User: The target is an IreB family regulatory phosphoprotein.

Target sequence: MDNSTITFSLDEVREADMKRILLTVYDALKEKGYNPISQLVGYLLSEDPTYITTHNNARSLIRRIDRDELLKAMVRSYLGE

Starting antibody Fv, numbered sequentially along its heavy (HC) and light (LC) chains: VH: DVQLQESGPSLVKPSQTLSLTCSVTGDSITSDLWSWIRKFPGNRLEYMGYVLKSGGVLYNPSLKSRISITRDTSKNQYYLDLNSVTTEDTATYYCANYLNYYWGQGTLVTVSA VL: DIVLTQSPATLSVTPGNSVSLSCRASQSVSDYLHWYQQKSHESPRLLIKFVFSRTSGIPSRFSGSGSGTDFTLSINSVETEDFGMYFCQQSQRLIETFGGGTKLEIK

The two are predicted to dock like this:
């Protein structure tokens, strides 16, 4: 298996793991009564982690996501790539 | 509603190939990562491998020489082939999406002479 | 591979009492530890993600704690519908691995 095939496979798993973290943060925000989309957008625009609740360790989890990679994934998804 | 269903033979002889199908409804097979997981007698669960959105695969290293996971996007199905089975491959086989929110009902495959 | 060791193997409880199920990892899995329930004749069901976060629809009597290598699933006031198998699973390292399970049964 060549290096390009291995690298591509790891990128797809990393993207799926990002989604797992986002869904978990979404749930934590919802349990605390926030609008999860509004809080996630606030975080993405500002890099201010206080947009994200500490409930269920969600603030720590969201910091594990590379914001640049998340934004790239969302742009690709919106464009249908 | 996403639904997964395993199908295939319930009895396979040693040294043969175990072949299973997972039929997916309610979502496109190309929009997620899909896995095969098995549960042995004694309740041990094992990830076998994944088919990726690209069609690429990742296998459990313990199975790498014997396992093949493929898919048919026109039928919205993905498949497991496990070669050279022994009685130690007797298990209930599940298909599930990568994040494990959706599971098939499972199918028991017995490997015996 | 990361080995997850669950204890006890079987836990007998009278409904209404509370229990704790242990999962220990052979090396750190950080917060990447998840819990599943499997009732008789059913598929596994994801209960808790990332140590603490209940999946939608999971009752609040289920809670998780721990970090690194030592994790606990707690069930407060066990109900008859809770009996079955419980598995932990790590997602820190591919290929993901499961614990050996704890059977929760009526005393």
């Amino acid at each position: 298996m060549d290096n390009s095939t291995i690298t591509f496979s790891l990128d797809e798993v990393r993207e799926a793991d990002m989604k797992r973290i986002l869904l978990t943060v979404y749930d934590a925000l919802k349990e605390k009564g926030y609008n999860p989309i509004s809080q996630l957008v606030g975080y993405l625009l500002s890099e201010d982690p206080t947009y994200i609740t500490t409930h269920n360790n969600a603030r720590s989890l969201i910091r594990r996501i590379d914001r640049d990679e998340l934004l790239k994934a969302m742009v690709r998804s919106y464009l249908g790539e | 509603d996403v639904q997964l269903q395993e199908s295939g033979p319930s009895l396979v002889k040693p040294s043969q190939t175990l072949s299973l199908t997972c039929s997916v409804t309610g979502d496109s097979i190309t929009s997620d990562l899909w896995s095969w997981i098995r549960k042995f007698p004694g309740n041990r669960l094992e990830y076998m491998g994944y088919v990726l959105k690209s069609g690429g695969v990742l296998y459990n290293p313990s199975l790498k020489s014997r396992i093949s996971i493929t898919r048919d996007t026109s039928k919205n199905q993905y498949y497991l082939d496990l070669n050279s089975v022994t009685t130690e491959d007797t298990a209930t086989y599940y298909c599930a999406n990568y994040l494990n929110y959706y599971w098939g009902q499972g199918t028991l495959v017995t490997v015996s002479a | 591979d990361i080995v997850l060791t669950q204890s006890p193997a079987t836990l007998s409880v009278t409904p209404g009492n509370s229990v704790s199920l242990s999962c220990r990892a052979s090396q750190s899995v950080s917060d990447y530890l998840h819990w599943y329930q499997q009732k008789s004749h059913e598929s596994p069901r994801l209960l808790i993600k990332f140590v603490f976060s209940r999946t939608s629809g999971i009752p609040s009597r289920f809670s998780g704690s721990g970090s690194g290598t030592d994790f606990t699933l707690s069930i407060n006031s066990v109900e008859t519908e809770d009996f079955g198998m419980y598995f932990c699973q790590q997602s820190q390292r591919l290929i993901e691995t499961f614990g050996g399970g704890t059977k929760l049964e009526i005393k």

Model: All structures and outcomes here come from computation rather than measurement.

User: In the starting design, HC Leu52 rests against target Ser9 and Glu12, and HC Tyr98 against Ala16 while hydrogen-bonding to Asp17. LC Gln89 grazes target Arg20, and LC Leu94 meets Val13. Is the HC Leu52Glu/HC Tyr98Phe/LC Gln89Tyr/LC Leu94Ile mutant a stronger or weaker binder?

Model: Much weaker, by prediction, with no reliable pose. Placing a carboxylate near target Glu12 and removing the hydroxyl at HC 98 are plausible costs, but no replacement can be singled out.

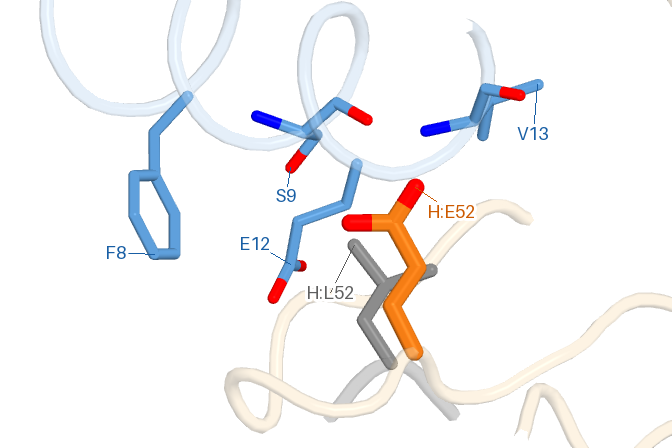
HC Leu52Glu laid onto the parent pose near target Ser9 and Glu12, with the old side chain gray, the new one orange and target residues blue. The close-ups each come from a single predicted structure, whose polar contacts are dashed; the text counts only contacts that most of the models share.

User: HC Leu99, in CDR-H3, lies against target Lys19 and Arg20. Which way does HC Leu99Asn move binding?

Model: Upward: predicted binding improves, and this becomes the parent sequence. Asn99 touches only target Arg20, which HC Tyr98 now contacts too. A small polar residue may suit these charged neighbors and let Tyr98 settle closer.

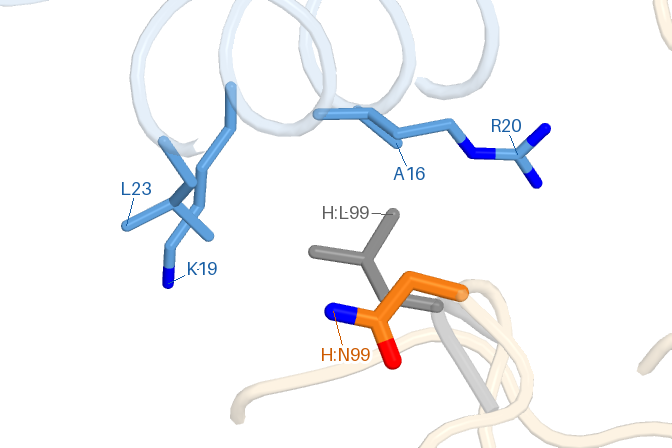
HC Leu99Asn beside target Lys19 and Arg20.

User: LC Asp31, in CDR-L1, hydrogen-bonds to target Asn57 and forms a salt bridge with Arg64. Is LC Asp31Glu bad news?

Model: Yes, predicted binding suffers badly. Glu31 keeps both interactions, but LC Glu96 loses its salt bridge to target Arg20. The longer side chain may nudge the light chain, though the local contacts don't explain so large a drop.

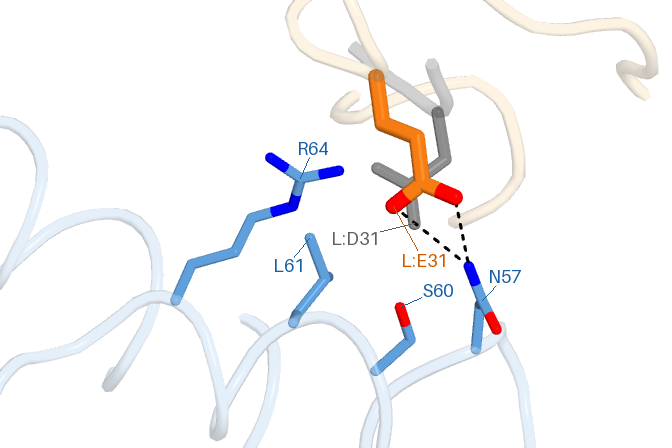
LC Asp31Glu near target Asn57 and Arg64.

User: LC Phe50, in CDR-L2, nestles among target Arg20, Ile21, Thr24 and Leu61. Is LC Phe50Tyr stronger or weaker than the parent sequence?

Model: Far weaker in the model. Tyr50 gains hydrogen bonds to target Asp17 and Arg20 but leaves Thr24, while HC Tyr98 loses its hold on Asp17 and Arg20. The added hydroxyl seems to compete for partners the heavy chain already uses.

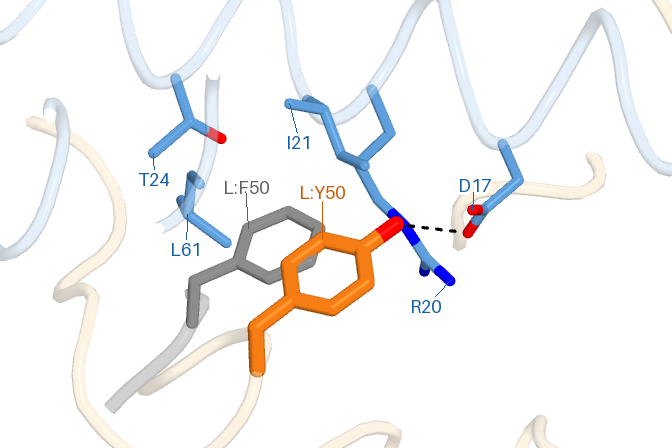
LC Phe50Tyr among target Asp17, Arg20, Ile21, Thr24 and Leu61.

User: LC Tyr32, in CDR-L1, leans on target Arg64. What direction does binding take with LC Tyr32Phe?

Model: It is expected to rise, making this the parent sequence. Phe32 keeps target Arg64 and adds Ile21, although LC Ser53 loses touch with Asn56. Without its hydroxyl, the ring probably fits better against the nonpolar isoleucine.

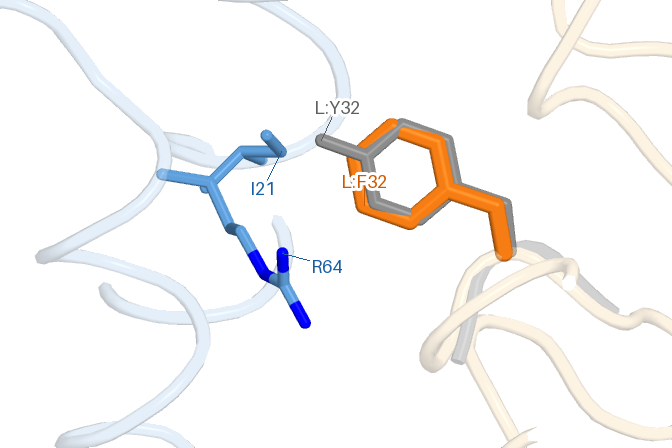
LC Tyr32Phe beside target Ile21 and Arg64.

User: With that ring against target Ile21 and Arg64, does LC Phe32Glu hurt?

Model: Yes, modelled binding falls sharply, and no dependable pose emerges. Glutamate could in principle pair with target Arg64, but it likely cannot replace the ring's packing against Ile21.

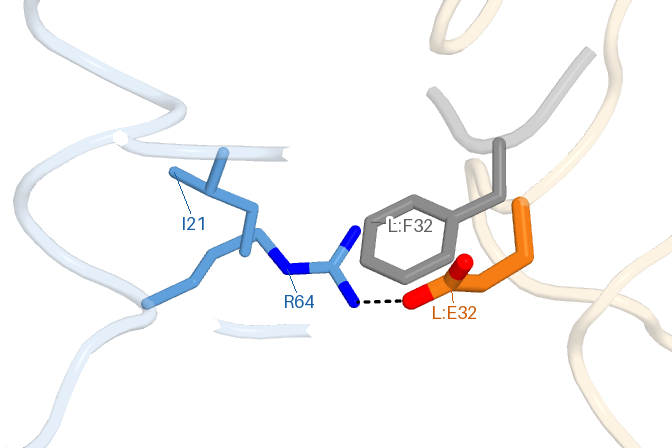
LC Phe32Glu near target Ile21 and Arg64.

User: HC Leu52, in CDR-H2, still touches target Ser9 and Glu12. Is HC Leu52His stronger or weaker?

Model: Much weaker, as computed, with no trustworthy pose. A rigid, polar ring may fit poorly where leucine lies against the target helix.

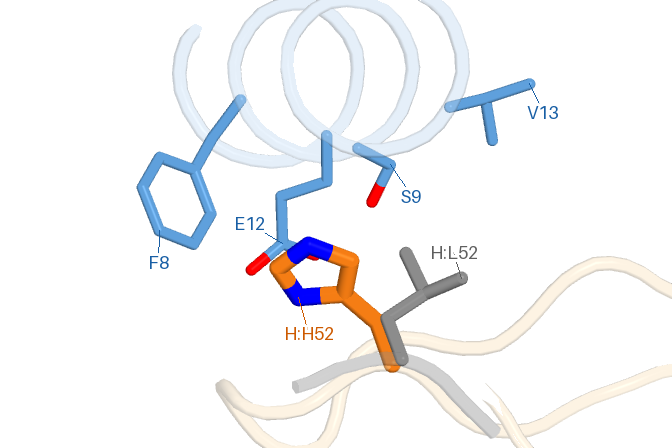
HC Leu52His laid onto the parent pose near target Ser9 and Glu12.

User: HC Tyr98, in CDR-H3, covers target Ala16, Asp17 and Arg20, with a hydrogen bond to Asp17 and a backbone one to Arg20. Which way does HC Tyr98Ser shift binding?

Model: Steeply downward in the prediction, leaving the pose uncertain. Serine keeps a hydroxyl but presumably lacks both the reach to target Asp17 and the ring's packing surface.

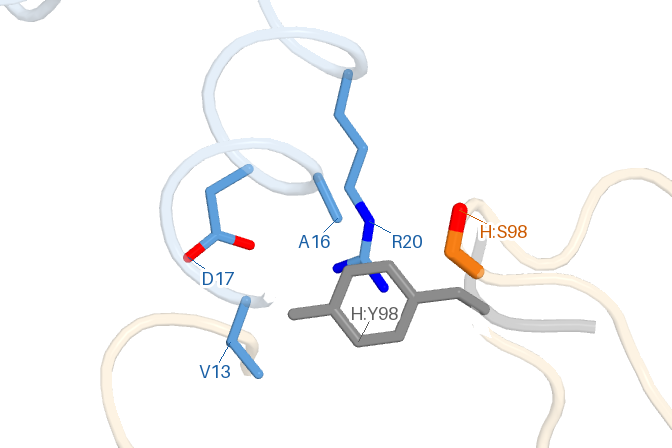
HC Tyr98Ser near target Ala16, Asp17 and Arg20.

User: HC Asn99 now only brushes target Arg20. Is HC Asn99Leu bad news?

Model: Yes, computed binding drops a long way. Leu99 presses against target Arg20, but HC Tyr98 stops packing against Asp17. As in the earlier comparison, asparagine appears to leave that tyrosine better seated.

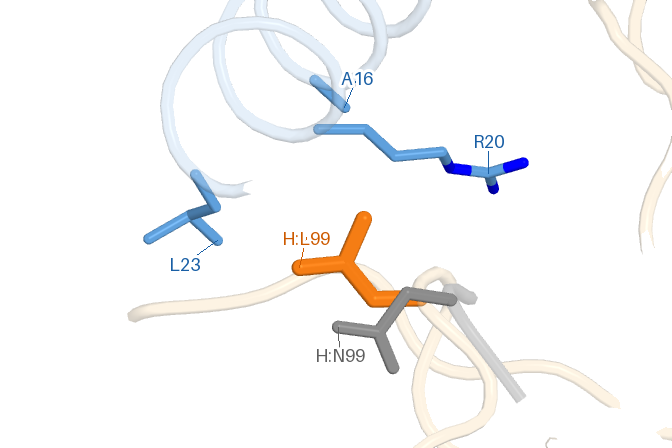
HC Asn99Leu near target Ala16, Arg20 and Leu23.

User: LC Phe50 remains among target Arg20, Ile21, Thr24 and Leu61. Is LC Phe50Trp stronger or weaker?

Model: Predicted to be far weaker, without a credible pose. The larger indole probably overfills the space that phenylalanine occupies.

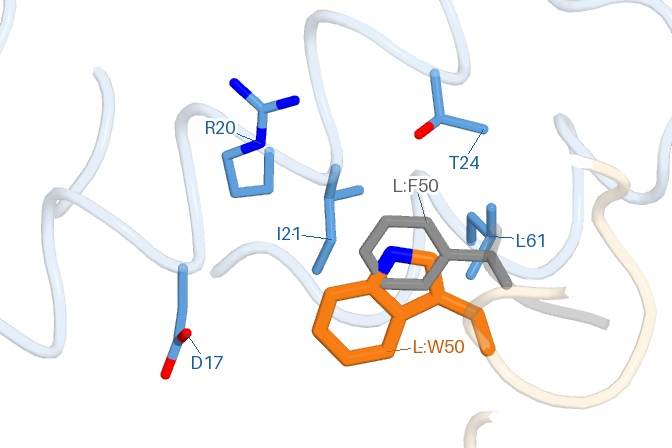
LC Phe50Trp among target Arg20, Ile21, Thr24 and Leu61.

User: HC Leu33, in CDR-H1, contacts target Val13 and Ala16. Where does binding go with HC Leu33Tyr?

Model: Downward: modelled binding deteriorates greatly, and the pose is unresolved. Tyrosine may be too bulky to sit against these small nonpolar residues.

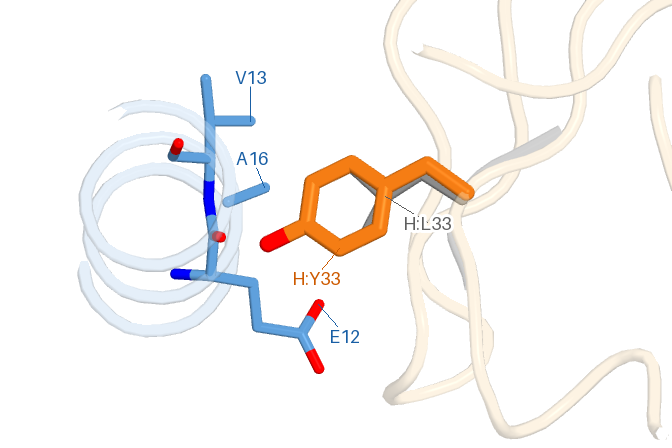
HC Leu33Tyr laid onto the parent pose near target Val13 and Ala16.

User: At that same leucine, against target Val13 and Ala16, is HC Leu33Ile bad news?

Model: No, the prediction is about neutral, and the parent sequence stays. Ile33 only skims target Glu12, Val13 and Ala16, while HC Tyr98 and LC Ser91 lose hydrogen bonds to Arg20. A similarly sized aliphatic residue seems tolerable.

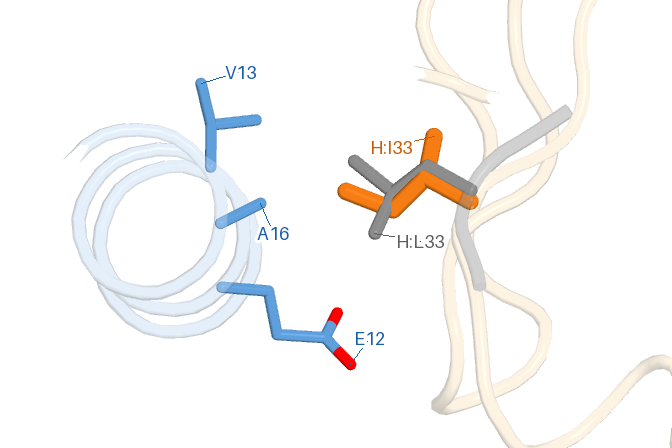
HC Leu33Ile near target Glu12, Val13 and Ala16.

User: HC Val57 has no lasting target contact, and HC Leu58 grazes target Ser9 and Val13. LC Asp31 hydrogen-bonds to target Asn57, and LC Glu96, in CDR-L3, forms a salt bridge with Arg20. Is HC Val57Thr/HC Leu58Ile/LC Asp31Glu/LC Glu96Arg stronger or weaker?

Model: Stronger, by prediction, and all four replacements enter the parent sequence. HC Thr57 stays clear of the target, and HC Ile58 just brushes Val13. LC Glu31 hydrogen-bonds to target Ser60, touches Leu61 and pairs with Arg64. LC Arg96 forms a salt bridge with target Asp17, despite sitting near the like-charged Arg20.

Elsewhere, HC Lys53, LC His34 and LC Lys49 gain hydrogen bonds to target Glu12, Arg20 and Thr24, respectively, while HC Tyr98 releases Arg20 and HC Leu33 releases Ala16. LC Asp31Glu fared badly alone in an earlier parent, so its effect may depend on context, perhaps the new charge pairing at LC 96. No single replacement can take the credit.

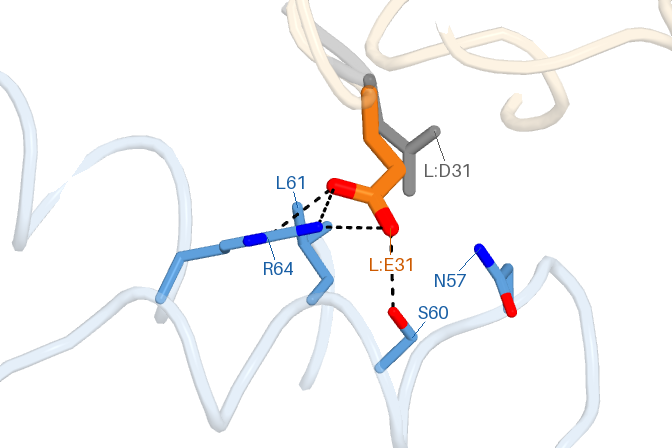
LC Asp31Glu near target Asn57, Ser60, Leu61 and Arg64.

User: LC Phe50 still contacts target Arg20, Ile21, Thr24 and Leu61. Which direction does binding take with LC Phe50Asp?

Model: Far downward in the model. Asp50 gains a salt bridge with target Arg20 and a hydrogen bond to Thr24, and LC Lys49 pairs with Asp27. However, Asp50 abandons target Ile21 and Leu61, while LC Glu31 and LC His34 lose hydrogen bonds to Ser60 and Arg20. The new polar contacts apparently cannot repay the lost nonpolar packing.

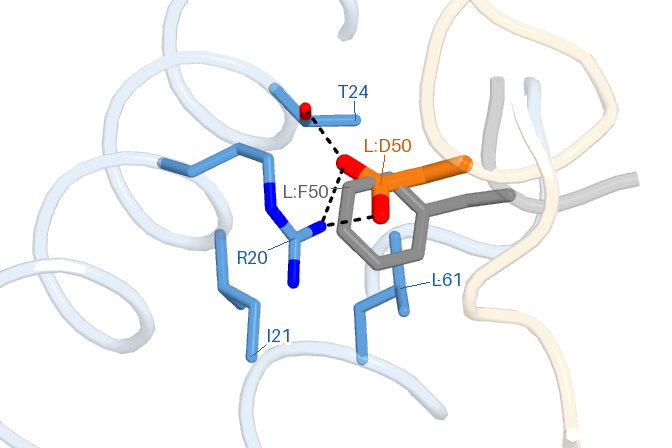
LC Phe50Asp among target Arg20, Ile21, Thr24 and Leu61.

User: HC Tyr50 grazes target Val13, HC Leu52 meets Ser9 and Glu12, and HC Tyr98 covers Ala16 and hydrogen-bonds to Asp17. LC Ser30 hydrogen-bonds to target Arg64. Is HC Tyr50Gly/HC Leu52Ile/HC Tyr98Leu/LC Ser30Asn bad news?

Model: Yes, predicted binding suffers heavily, and the pose moves. HC Gly50 and HC Leu98 make no lasting target contact, and HC Ile52 keeps only Glu12. LC Asn30 still bonds to target Arg64, but LC His34 and LC Lys49 lose hydrogen bonds to Arg20 and Thr24. Losing HC Tyr98 is a plausible cause, though it isn't isolated here.

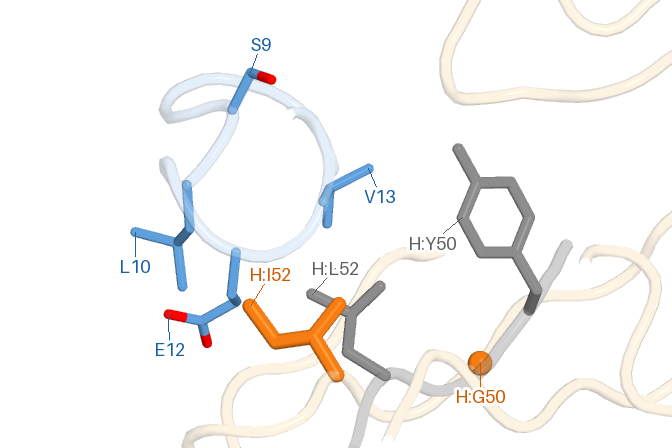
HC Leu52Ile and HC Tyr50Gly near target Ser9, Glu12 and Val13.

User: Which design is best overall?

Model: The one carrying HC Val57Thr/HC Leu58Ile/HC Leu99Asn/LC Asp31Glu/LC Tyr32Phe/LC Glu96Arg. It is predicted to bind far better than the start, with a confidently modelled interface.

Final sequence: VH: DVQLQESGPSLVKPSQTLSLTCSVTGDSITSDLWSWIRKFPGNRLEYMGYVLKSGGTIYNPSLKSRISITRDTSKNQYYLDLNSVTTEDTATYYCANYNNYYWGQGTLVTVSA VL: DIVLTQSPATLSVTPGNSVSLSCRASQSVSEFLHWYQQKSHESPRLLIKFVFSRTSGIPSRFSGSGSGTDFTLSINSVETEDFGMYFCQQSQRLIRTFGGGTKLEIK

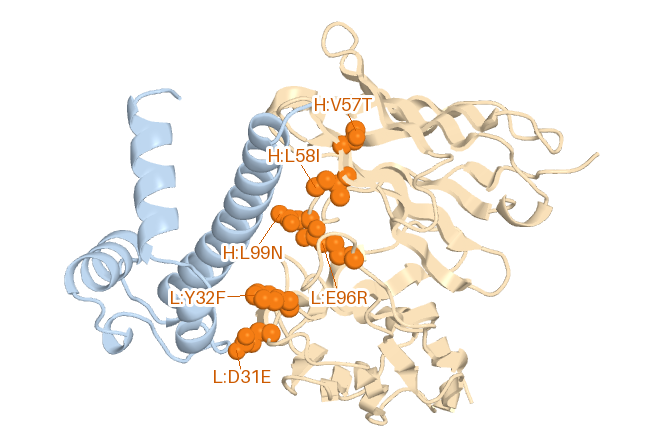
The final complex, with the target pale blue, the binder pale orange and side chains that differ from the start as orange spheres.

User: What does this target want from a binder?

Model: The predictions favor phenylalanine at LC 50 and LC 32, covering the patch around target Ile21, Leu61 and Arg64. They also favor HC Tyr98 reaching target Asp17, with the small, polar HC Asn99 beside Arg20. Along the same target helix, they prefer leucine at HC 52, against Ser9 and Glu12, and leucine or isoleucine at HC 33, near Val13. LC Glu31 and LC Arg96 pair with target Arg64 and Asp17, but are supported only as part of a combined change.

The predictions argue against hydroxyls, acids or extra bulk at LC 50, a hydroxyl or acid at LC 32, the rings tried at HC 33 and HC 52, shrinking HC Tyr98, and leucine at HC 99. On this surface, a new hydrogen bond or salt bridge is not expected to help if it costs well-fitted packing.